Sequence changes in a nanobody against a DUF4258 domain-containing protein from Planctomycetota

Target, DUF4258 domain-containing protein: MAVDILQRIRGCIEDHAYALSEHAYDEMDADSLDVLDVESAVLTGKVDRQMTDDPRGIRYVVIGTACDLTTQVGVVVRFVEGDQLLVITVYEIE

Starting nanobody, the first baseline, with residues counted sequentially from 1: QVQLQESGGGLVQAGGSLRLSCVASGRTDDIFLDVWFRQAPGKERKFVAAILGERTRYAESVKGRFTISRDNAKNTVHLQMNSLKPEDTAVYYCHSASSSGGEGYWGKGTQVTVSS

Here is the predicted structure of the unmutated complex.
């Protein structure tokens, strides 16, 4: 049924209609991930869950792999004004 | 069904250059993660370089020497390898994955041998 949120998230990645927060960049540095690994995780992954407890909007957790095809990566995103995506947090799993 | 074919491998002396190509057929999605891996004898397959859209990433051991690029008109991904060293000797594989999900697709590999 209805809206495929993953397809919408991937559309933002494809169109470069997204930004990473400063927190996301800090987490990426700590885990030795870069922007390509974030894009890889969204392209290869699945929506693991959504969180509705934030008045700024629904947050989606996408779990996929880094570009090395083995490192599991979680990406937390939210849609913002202008049909753009904000990447809030990026983390390596395990 | 996507099929990948590598070419451009061969024997080259250290300090030389080679250009690998990976031609894809059967692609139906707009965006692909394309990755080069290599496997030396008796070792595990290792990441070399990746390209997704305009973004690229390289293994530390090849930064500054290798360049990955994509020619969308020809559905081809290239790996330009300069300043080759004997430790670059391996079978080089391309891998392509898309937004359709799944494991992606592997080529059969092309041998690169760098003599000292």
């Amino acid at each position: 049924m209805a809206v495929d949120i993953l397809q919408r998230i991937r559309g933002c990645i494809e169109d470069h209609a997204y930004a990473l927060s400063e927190h996301a960049y800090d987490e990426m540095d700590a885990d030795s991930l870069d922007v390509l690994d974030v894009e890889s995780a969204v392209l290869t992954g699945k929506v693991d869950r959504q969180m509705t407890d934030d008045p700024r909007g629904i947050r989606y957790v996408v779990i996929g792999t880094a570009c090395d095809l083995t490192t599991q990566v979680g990406v937390v995103v939210r849609f913002v004004e202008g049909d753009q995506l904000l990447v809030i947090t990026v983390y390596e799993i395990e | 069904q996507v099929q990948l074919q590598e070419s451009g491998g061969g024997l080259v002396q250290a300090g030389g250059s080679l250009r690998l190509s990976c031609v894809a057929s059967g692609r139906t999605d707009d965006i692909f993660l394309d990755v080069w891996f290599r496997q030396a004898p008796g070792k595990e397959r290792k990441f070399v370089a990746a390209i997704l859209g305009e973004r690229t990433r390289y293994a530390e051991s090849v930064k500054g020497r290798f360049t990955i690029s994509r020619d969308n008109a020809k559905n081809t991904v290239h790996l330009q390898m300069n300043s080759l060293k004997p430790e670059d000797t391996a079978v080089y594989y391309c891998h392509s994955a898309s937004s359709s999900g799944g494991e992606g697709y592997w080529g059969k590999g092309t041998q690169v041998t760098v003599s000292s």

Everything reported here, structures and binding outcomes alike, is computed: binding is judged from how favorable each modelled interface looks, and nothing has been measured.

The first mutant carries the substitution L to E at position 33, in CDR1, and is predicted to bind much more weakly than the baseline. L33 rests against the target's loop residue C67 in the starting model. With E33 the model no longer settles on a trustworthy placement, so no new contacts can be read. A likely reason is that a negative charge replaces an apolar side chain at a largely apolar contact. The baseline is unchanged.

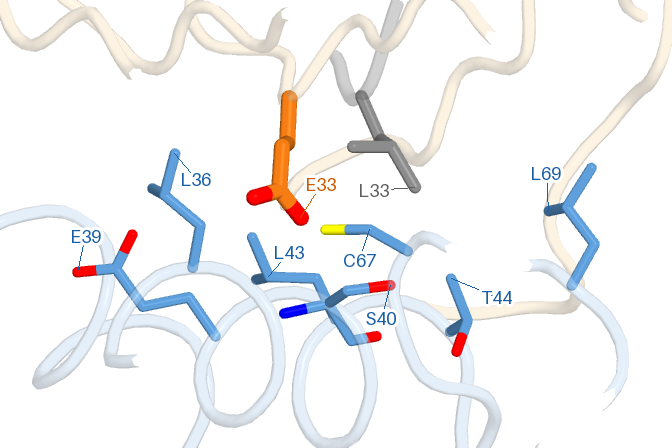
Close-up of L to E at position 33, with the old side chain in gray, the new one in orange and target residues L36, E39, S40, L43, T44, C67 and L69 in blue. Only one of the repeated predictions is pictured each time, with dashes for its possible hydrogen bonds; only those that persist from model to model count as bonds in the text.

The next mutant combines three CDR2 substitutions: L to V at position 52, R to N at position 55 and R to I at position 57. Its predicted affinity is much lower. In the baseline, L52 lies against the target's E39 and L43, R55 forms a salt bridge with E39 and a hydrogen bond with Y18, and R57 forms a salt bridge with D37. The mutant has no reliable modelled pose. Losing two positive charges that face acidic residues probably hurts, but the three changes cannot be separated. The baseline stays as it was.

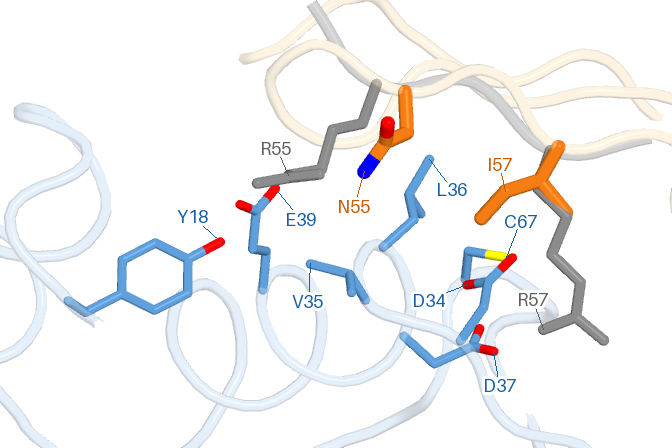
Close-up of R to I at position 57 and R to N at position 55, laid onto the earlier design's pose, with target residues Y18, D34, V35, L36, D37, E39 and C67.

A to L at position 97, in CDR3, gives a mutant that is predicted to bind more tightly, and it becomes the new baseline. A97 only grazes the target's L43, whereas L97 lies against both L43 and T44 on the same helix. The larger apolar side chain plausibly gains from covering L43. Other contacts shift too: L33 moves from C67 to S40, and the backbone of S100 gains a hydrogen bond to Q7 while that of S99 loses one to R10. Less favorably, the binder's D30 now sits near E14, both negatively charged.

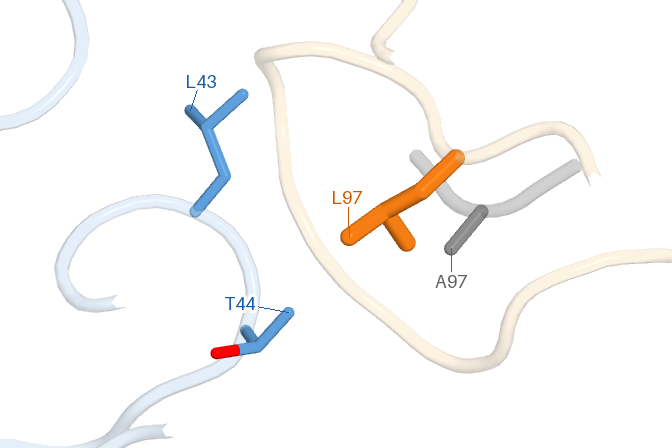
Close-up of A to L at position 97, with target residues L43 and T44.

With T to S at position 56, in CDR2, predicted affinity is essentially unchanged, and the substitution is not carried forward. T56 makes only marginal contact with the target's L36, and S56 is similarly peripheral, near D34 and L36. Both side chains are small and carry a hydroxyl, so little at the interface is altered.

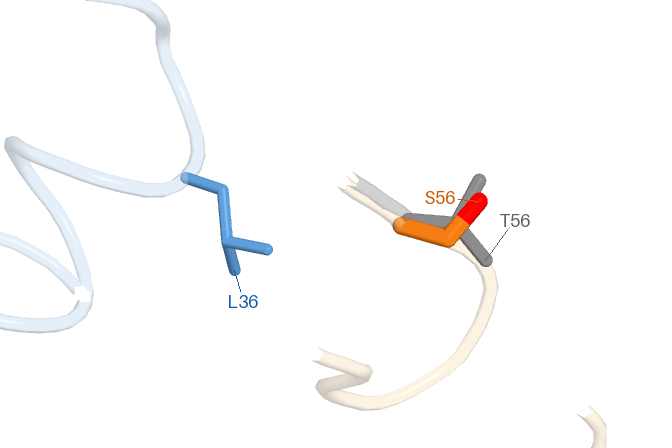
Close-up of T to S at position 56, with target residue L36.

Position 33 changes again in the following mutant, this time from L to T, and the result is predicted to bind much more weakly. L33 now sits against the target's S40. For T33 the model offers no dependable pose and hence no contacts to compare. Threonine is uncharged, so charge cannot be the whole story at this position; its smaller, more polar side chain probably makes a poorer apolar contact. The baseline is kept.

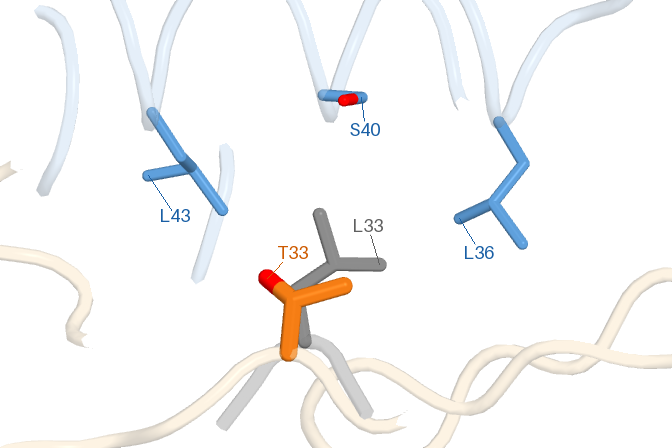
Close-up of L to T at position 33, with target residues L36, S40 and L43.

L to M at position 33 keeps the side chain apolar, yet this mutant is also predicted to bind more weakly, though the loss is less severe than with E or T. M33 touches both S40 and C67 on the target, one residue more than L33 does. Elsewhere, I31 leaves E14 and L97 leaves L43, while F32 reaches L43 and R55 gains a hydrogen bond to H16. The longer, more flexible methionine may disturb its neighbors. The baseline still has L33.

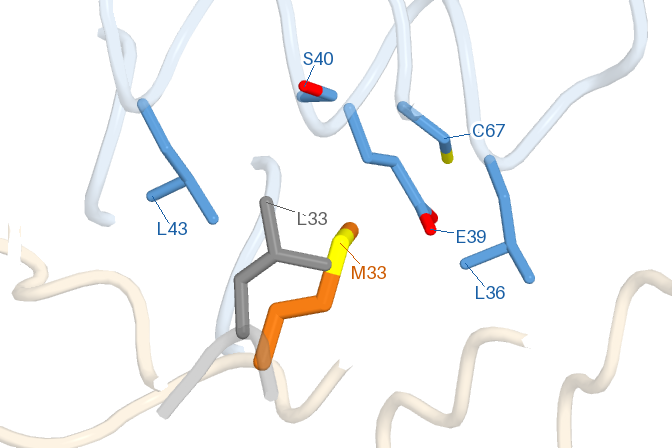
Close-up of L to M at position 33, with target residues L36, E39, S40, L43 and C67.

Another triple mutant carries F to Y at position 32, in CDR1, with R to H at position 55 and R to K at position 57, both in CDR2. It is predicted to bind more tightly and replaces the baseline. Neither F32 nor Y32 holds a steady target contact here. R55 has a salt bridge with the target's E39, which H55 exchanges for a hydrogen bond while also touching V35 and L36. R57 pairs with both D34 and D37 and bonds to the backbone of S32; K57 keeps only the salt bridge with D37, though it still lies against D34. The contact list is no richer, so it does not explain the gain, which belongs to the three substitutions together.

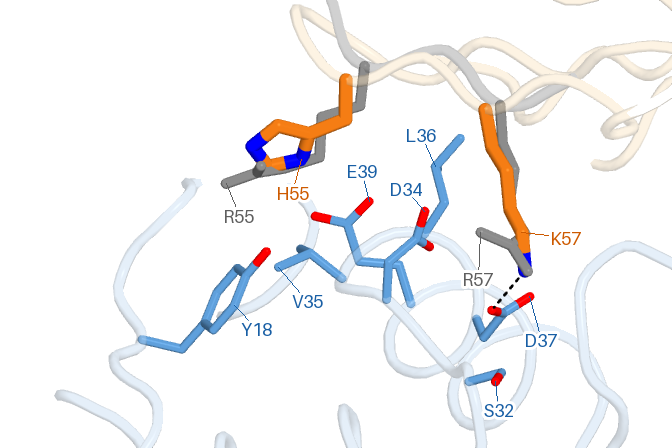
Close-up of R to K at position 57 and R to H at position 55, with target residues Y18, S32, D34, V35, L36, D37 and E39.

Reversing one of those changes, K to R at position 57, produces a mutant with lower predicted affinity. R57 keeps the salt bridge with the target's D37 and adds a hydrogen bond to the backbone of S32 and contacts with L36 and C67, while H55 lets go of V35. Both residues are positively charged, so charge does not account for the preference, and the extra contacts point the other way. In this setting lysine is simply favored, and K57 remains in the baseline.

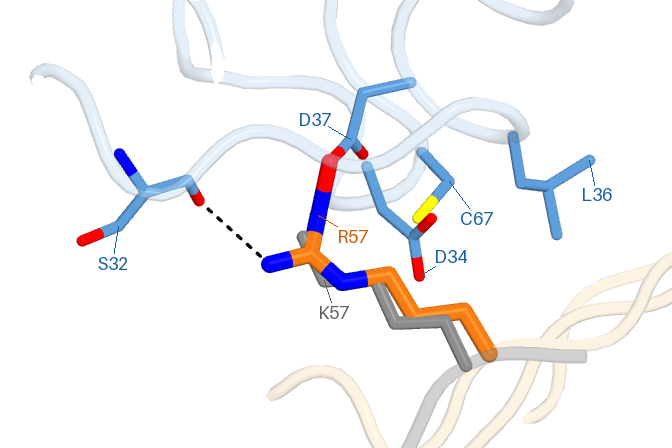
Close-up of K to R at position 57, with target residues S32, D34, L36, D37 and C67.

In CDR3, S to H at position 99 makes a mutant that is predicted to bind much more weakly. S99 rests against the target's E14, while H99 turns to R10 and L43. At the same time L97 loses L43, and the backbone of S100 loses its hydrogen bond to R10. The bulk of histidine may push this part of the loop out of place. The substitution is dropped.

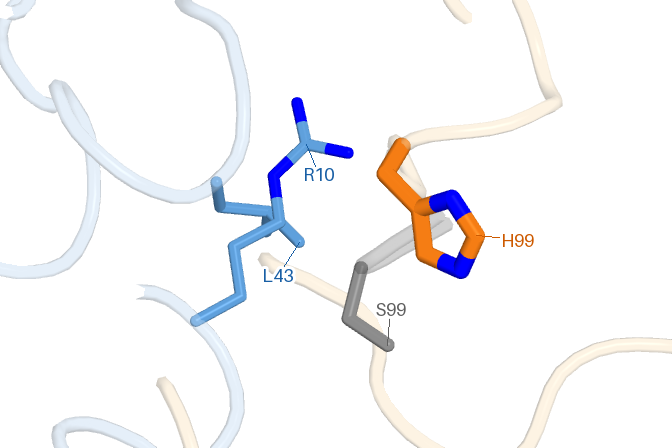
Close-up of S to H at position 99, with the old binder laid onto the new pose and target residues R10 and L43.

L to A at position 52, in CDR2, yields a mutant that is predicted to bind more tightly, and A52 enters the baseline. L52 lies against the target's L36 and E39, which A52 only just reaches. H55 also loses V35 and its hydrogen bond to E39, and L97 loses L43. In return, Y32 settles against I13 and E14, with its side chain hydrogen-bonded to the backbone of I13. The smaller alanine may leave room for the tyrosine to do this.

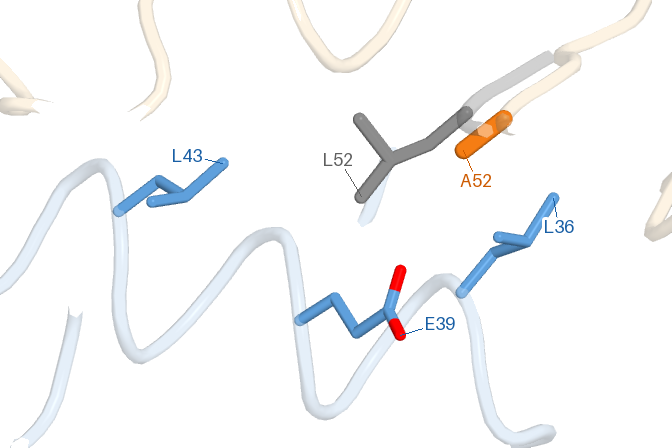
Close-up of L to A at position 52, with target residues L36, E39 and L43.

The mutant with G to A at position 101, in CDR3, has much lower predicted affinity. G101 sits at the edge of contact with the target's R10 and L43, and A101 stays near R10 only. Y32 gains a hydrogen bond to H16, but the backbone of S100 loses the one to R10. Even a single methyl group may be too much at this point in the loop. The baseline keeps glycine.

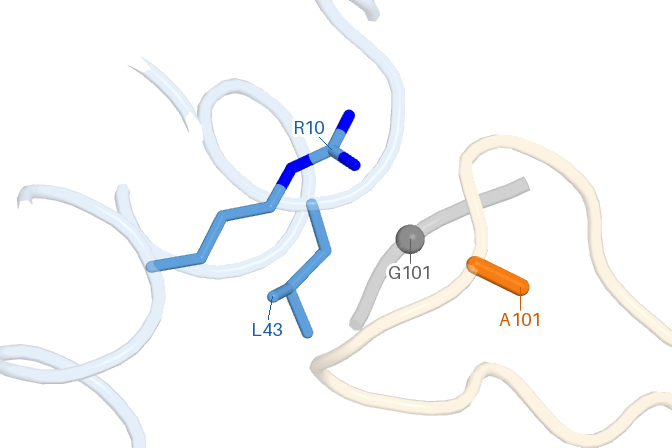
Close-up of G to A at position 101, with target residues R10 and L43.

S to Q at position 100, the neighboring residue, leaves predicted affinity about where it was, and the baseline does not change. S100 and Q100 both use their backbone to hydrogen-bond the target's Q7 and R10. Because those bonds do not depend on the side chain, its identity may matter little. D30 again comes near the like-charged E14, with no clear cost.

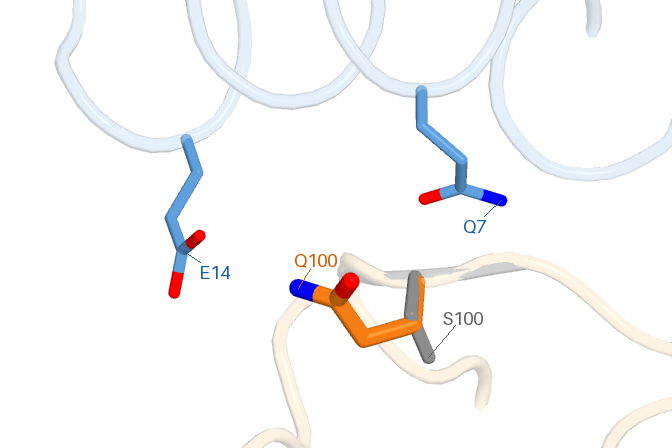
Close-up of S to Q at position 100, with target residues Q7 and E14.

Three substitutions come together next: A to W at position 52, S to I at position 98 and S to R at position 99. This mutant is predicted to bind much more weakly and is not retained. W52 spreads over the target's I13, E14, E39 and L43, and R99 forms a salt bridge with E14 where S99 has a hydrogen bond. I98 has no steady contact, and S98 has little to lose. Y32, however, gives up I13 and E14 for a hydrogen bond to the backbone of L43. The bulky tryptophan may crowd out the tyrosine, but the blame cannot be divided among the three.

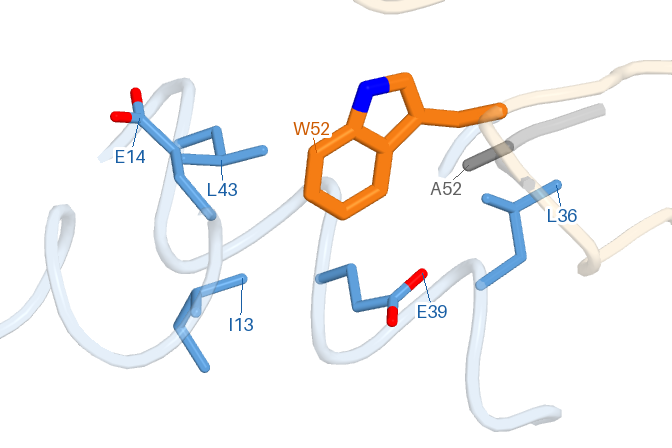
Close-up of A to W at position 52, with target residues I13, E14, L36, E39 and L43.

Near the end of CDR3, G to Q at position 102 gives a mutant that is predicted to bind more weakly. G102 comes only marginally close to the target's L43, and Q102 has no steady contact at all. So small a change in contacts does not explain the loss well. G102 stays in the baseline.

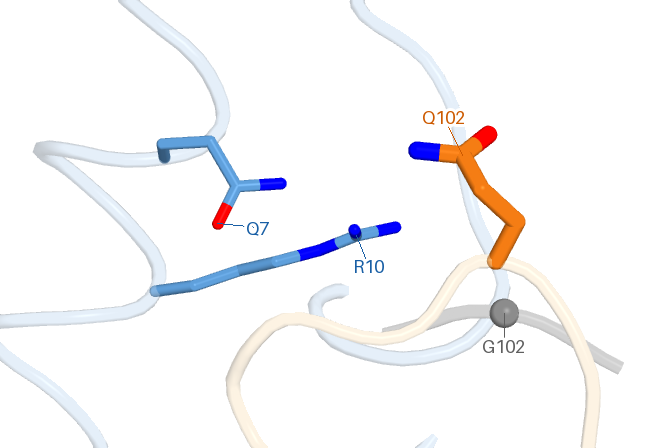
Close-up of G to Q at position 102, with target residues Q7 and R10.

When S is changed to V at position 100, the mutant's predicted affinity is again nearly level with the baseline, which is left alone. V100 keeps both backbone hydrogen bonds, to the target's Q7 and R10. A polar and an apolar replacement have now behaved alike here, in line with a position that works through its backbone.

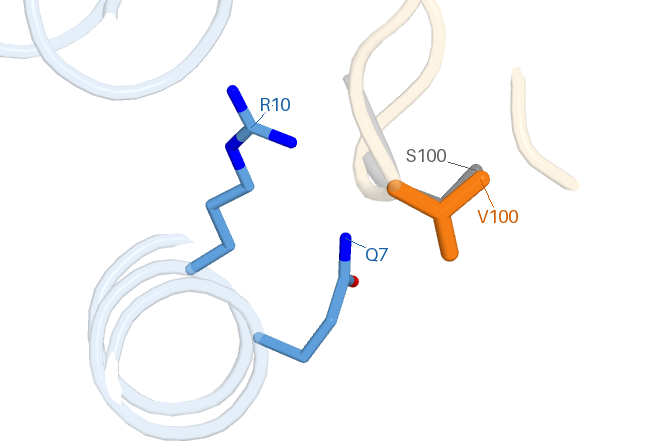
Close-up of S to V at position 100, with target residues Q7 and R10.

S to H at position 99 is then tried against the newer baseline, which has A52, and this mutant too is predicted to bind much more weakly. This time H99 holds on to both the hydrogen bond and the close contact that S99 makes with the target's E14. The listed contacts therefore do not explain the result, although the greater size of histidine remains a possible cause. Serine is kept.

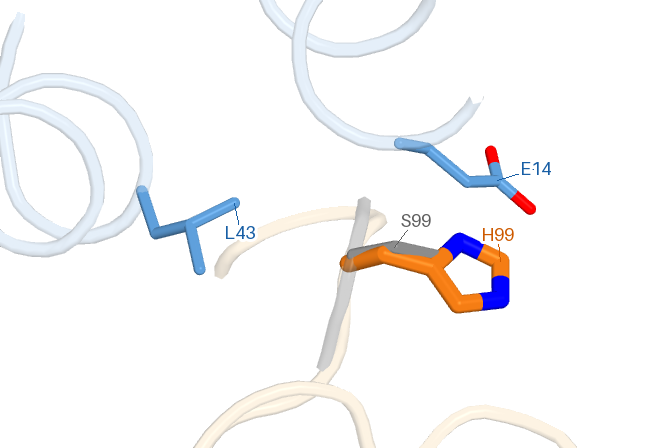
Close-up of S to H at position 99, with target residues E14 and L43.

A further triple mutant carries Y to F at position 32, A to L at position 52 and K to I at position 57, and its predicted affinity is much lower. Y32 hydrogen-bonds to E39 and to the backbone of I13 on the target, and touches E14, H16 and L43 as well; F32 keeps no steady contact. L52 returns to E39, and I57 lies against D34 and L36 without the salt bridge to D37. I31 and L97 regain E14 and L43, which evidently does not compensate. Loss of the tyrosine hydroxyl and the lysine charge probably contributes, in shares that cannot be assigned. The baseline is unaltered.

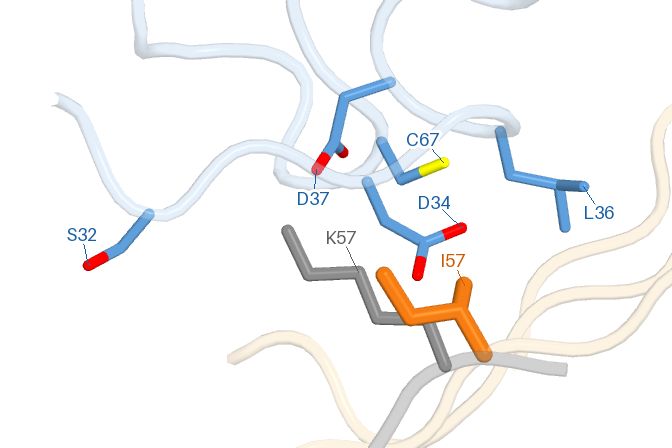
Close-up of K to I at position 57, with target residues S32, D34, L36, D37 and C67.

G to K at position 102 produces a mutant that is predicted to bind much more weakly, and it is not adopted. K102 finds no steady partner on the target, and the backbone of S100 loses its hydrogen bond to Q7. A long, charged side chain without a partner may disturb the loop here.

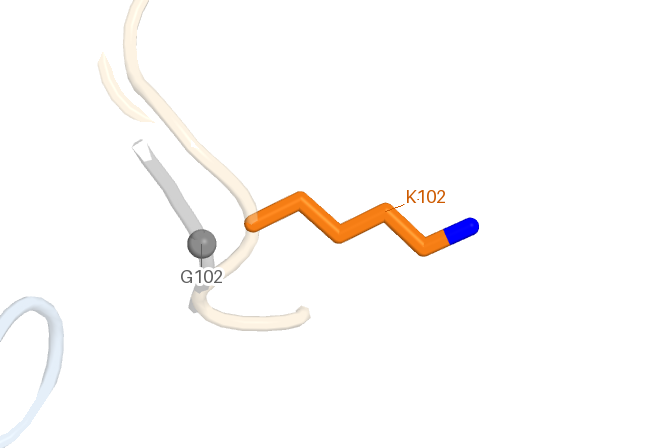
Close-up of G to K at position 102, where no target residue is close enough to be drawn.

The best design overall is therefore the baseline that has stood since L to A at position 52. It differs from the starting nanobody by Y32, A52, H55, K57 and L97, and it is predicted to bind much more tightly than that start.

Best design: QVQLQESGGGLVQAGGSLRLSCVASGRTDDIYLDVWFRQAPGKERKFVAAIAGEHTKYAESVKGRFTISRDNAKNTVHLQMNSLKPEDTAVYYCHSLSSSGGEGYWGKGTQVTVSS

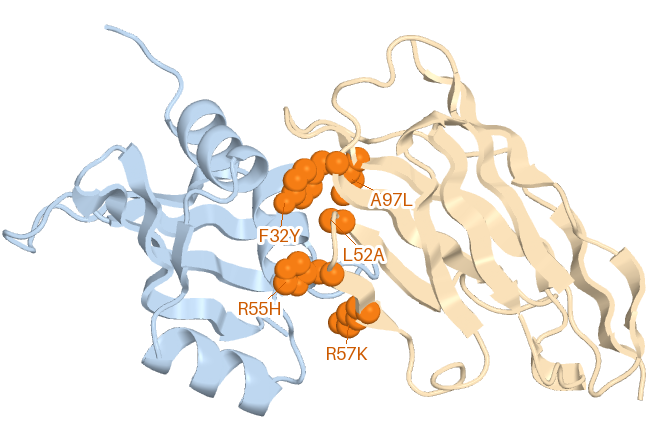
The whole complex of the final design, with the target in pale blue, the binder in pale orange and the side chains that differ from the start as orange spheres.

For this target, the predictions favor an apolar residue at position 33, specifically leucine: E and T are much worse there, and M is worse. Position 97 favors leucine over alanine, against the helix bearing L43 and T44. Position 57 faces the acidic D34 and D37 and favors a positive charge, with lysine ahead of arginine in the one direct comparison; isoleucine appears only in poor combinations. Position 52 favors alanine over leucine, apparently because a small residue suits the tyrosine at position 32, whose hydroxyl and ring engage I13, E14 and E39. The evidence for Y32 and for H55 is less direct, since both were only ever changed along with other residues.

In CDR3, the predictions favor keeping serine at position 99, beside E14, and glycine at positions 101 and 102; every larger side chain tried at these places coincides with weaker predicted binding, though arginine at 99 was tested only in combination. Position 100 tolerates Q or V, provided its backbone still reaches Q7 and R10, and position 56 accepts T or S. F37, F47, A50, H95 and W106 cover the target's C67, D68 and L69 in the final model, but they were never varied, so their importance is untested. What to avoid is a charged or polar residue at position 33, added bulk at 99, 101 or 102, and the assumption that more contacts mean higher predicted affinity, which R57 and M33 both contradict.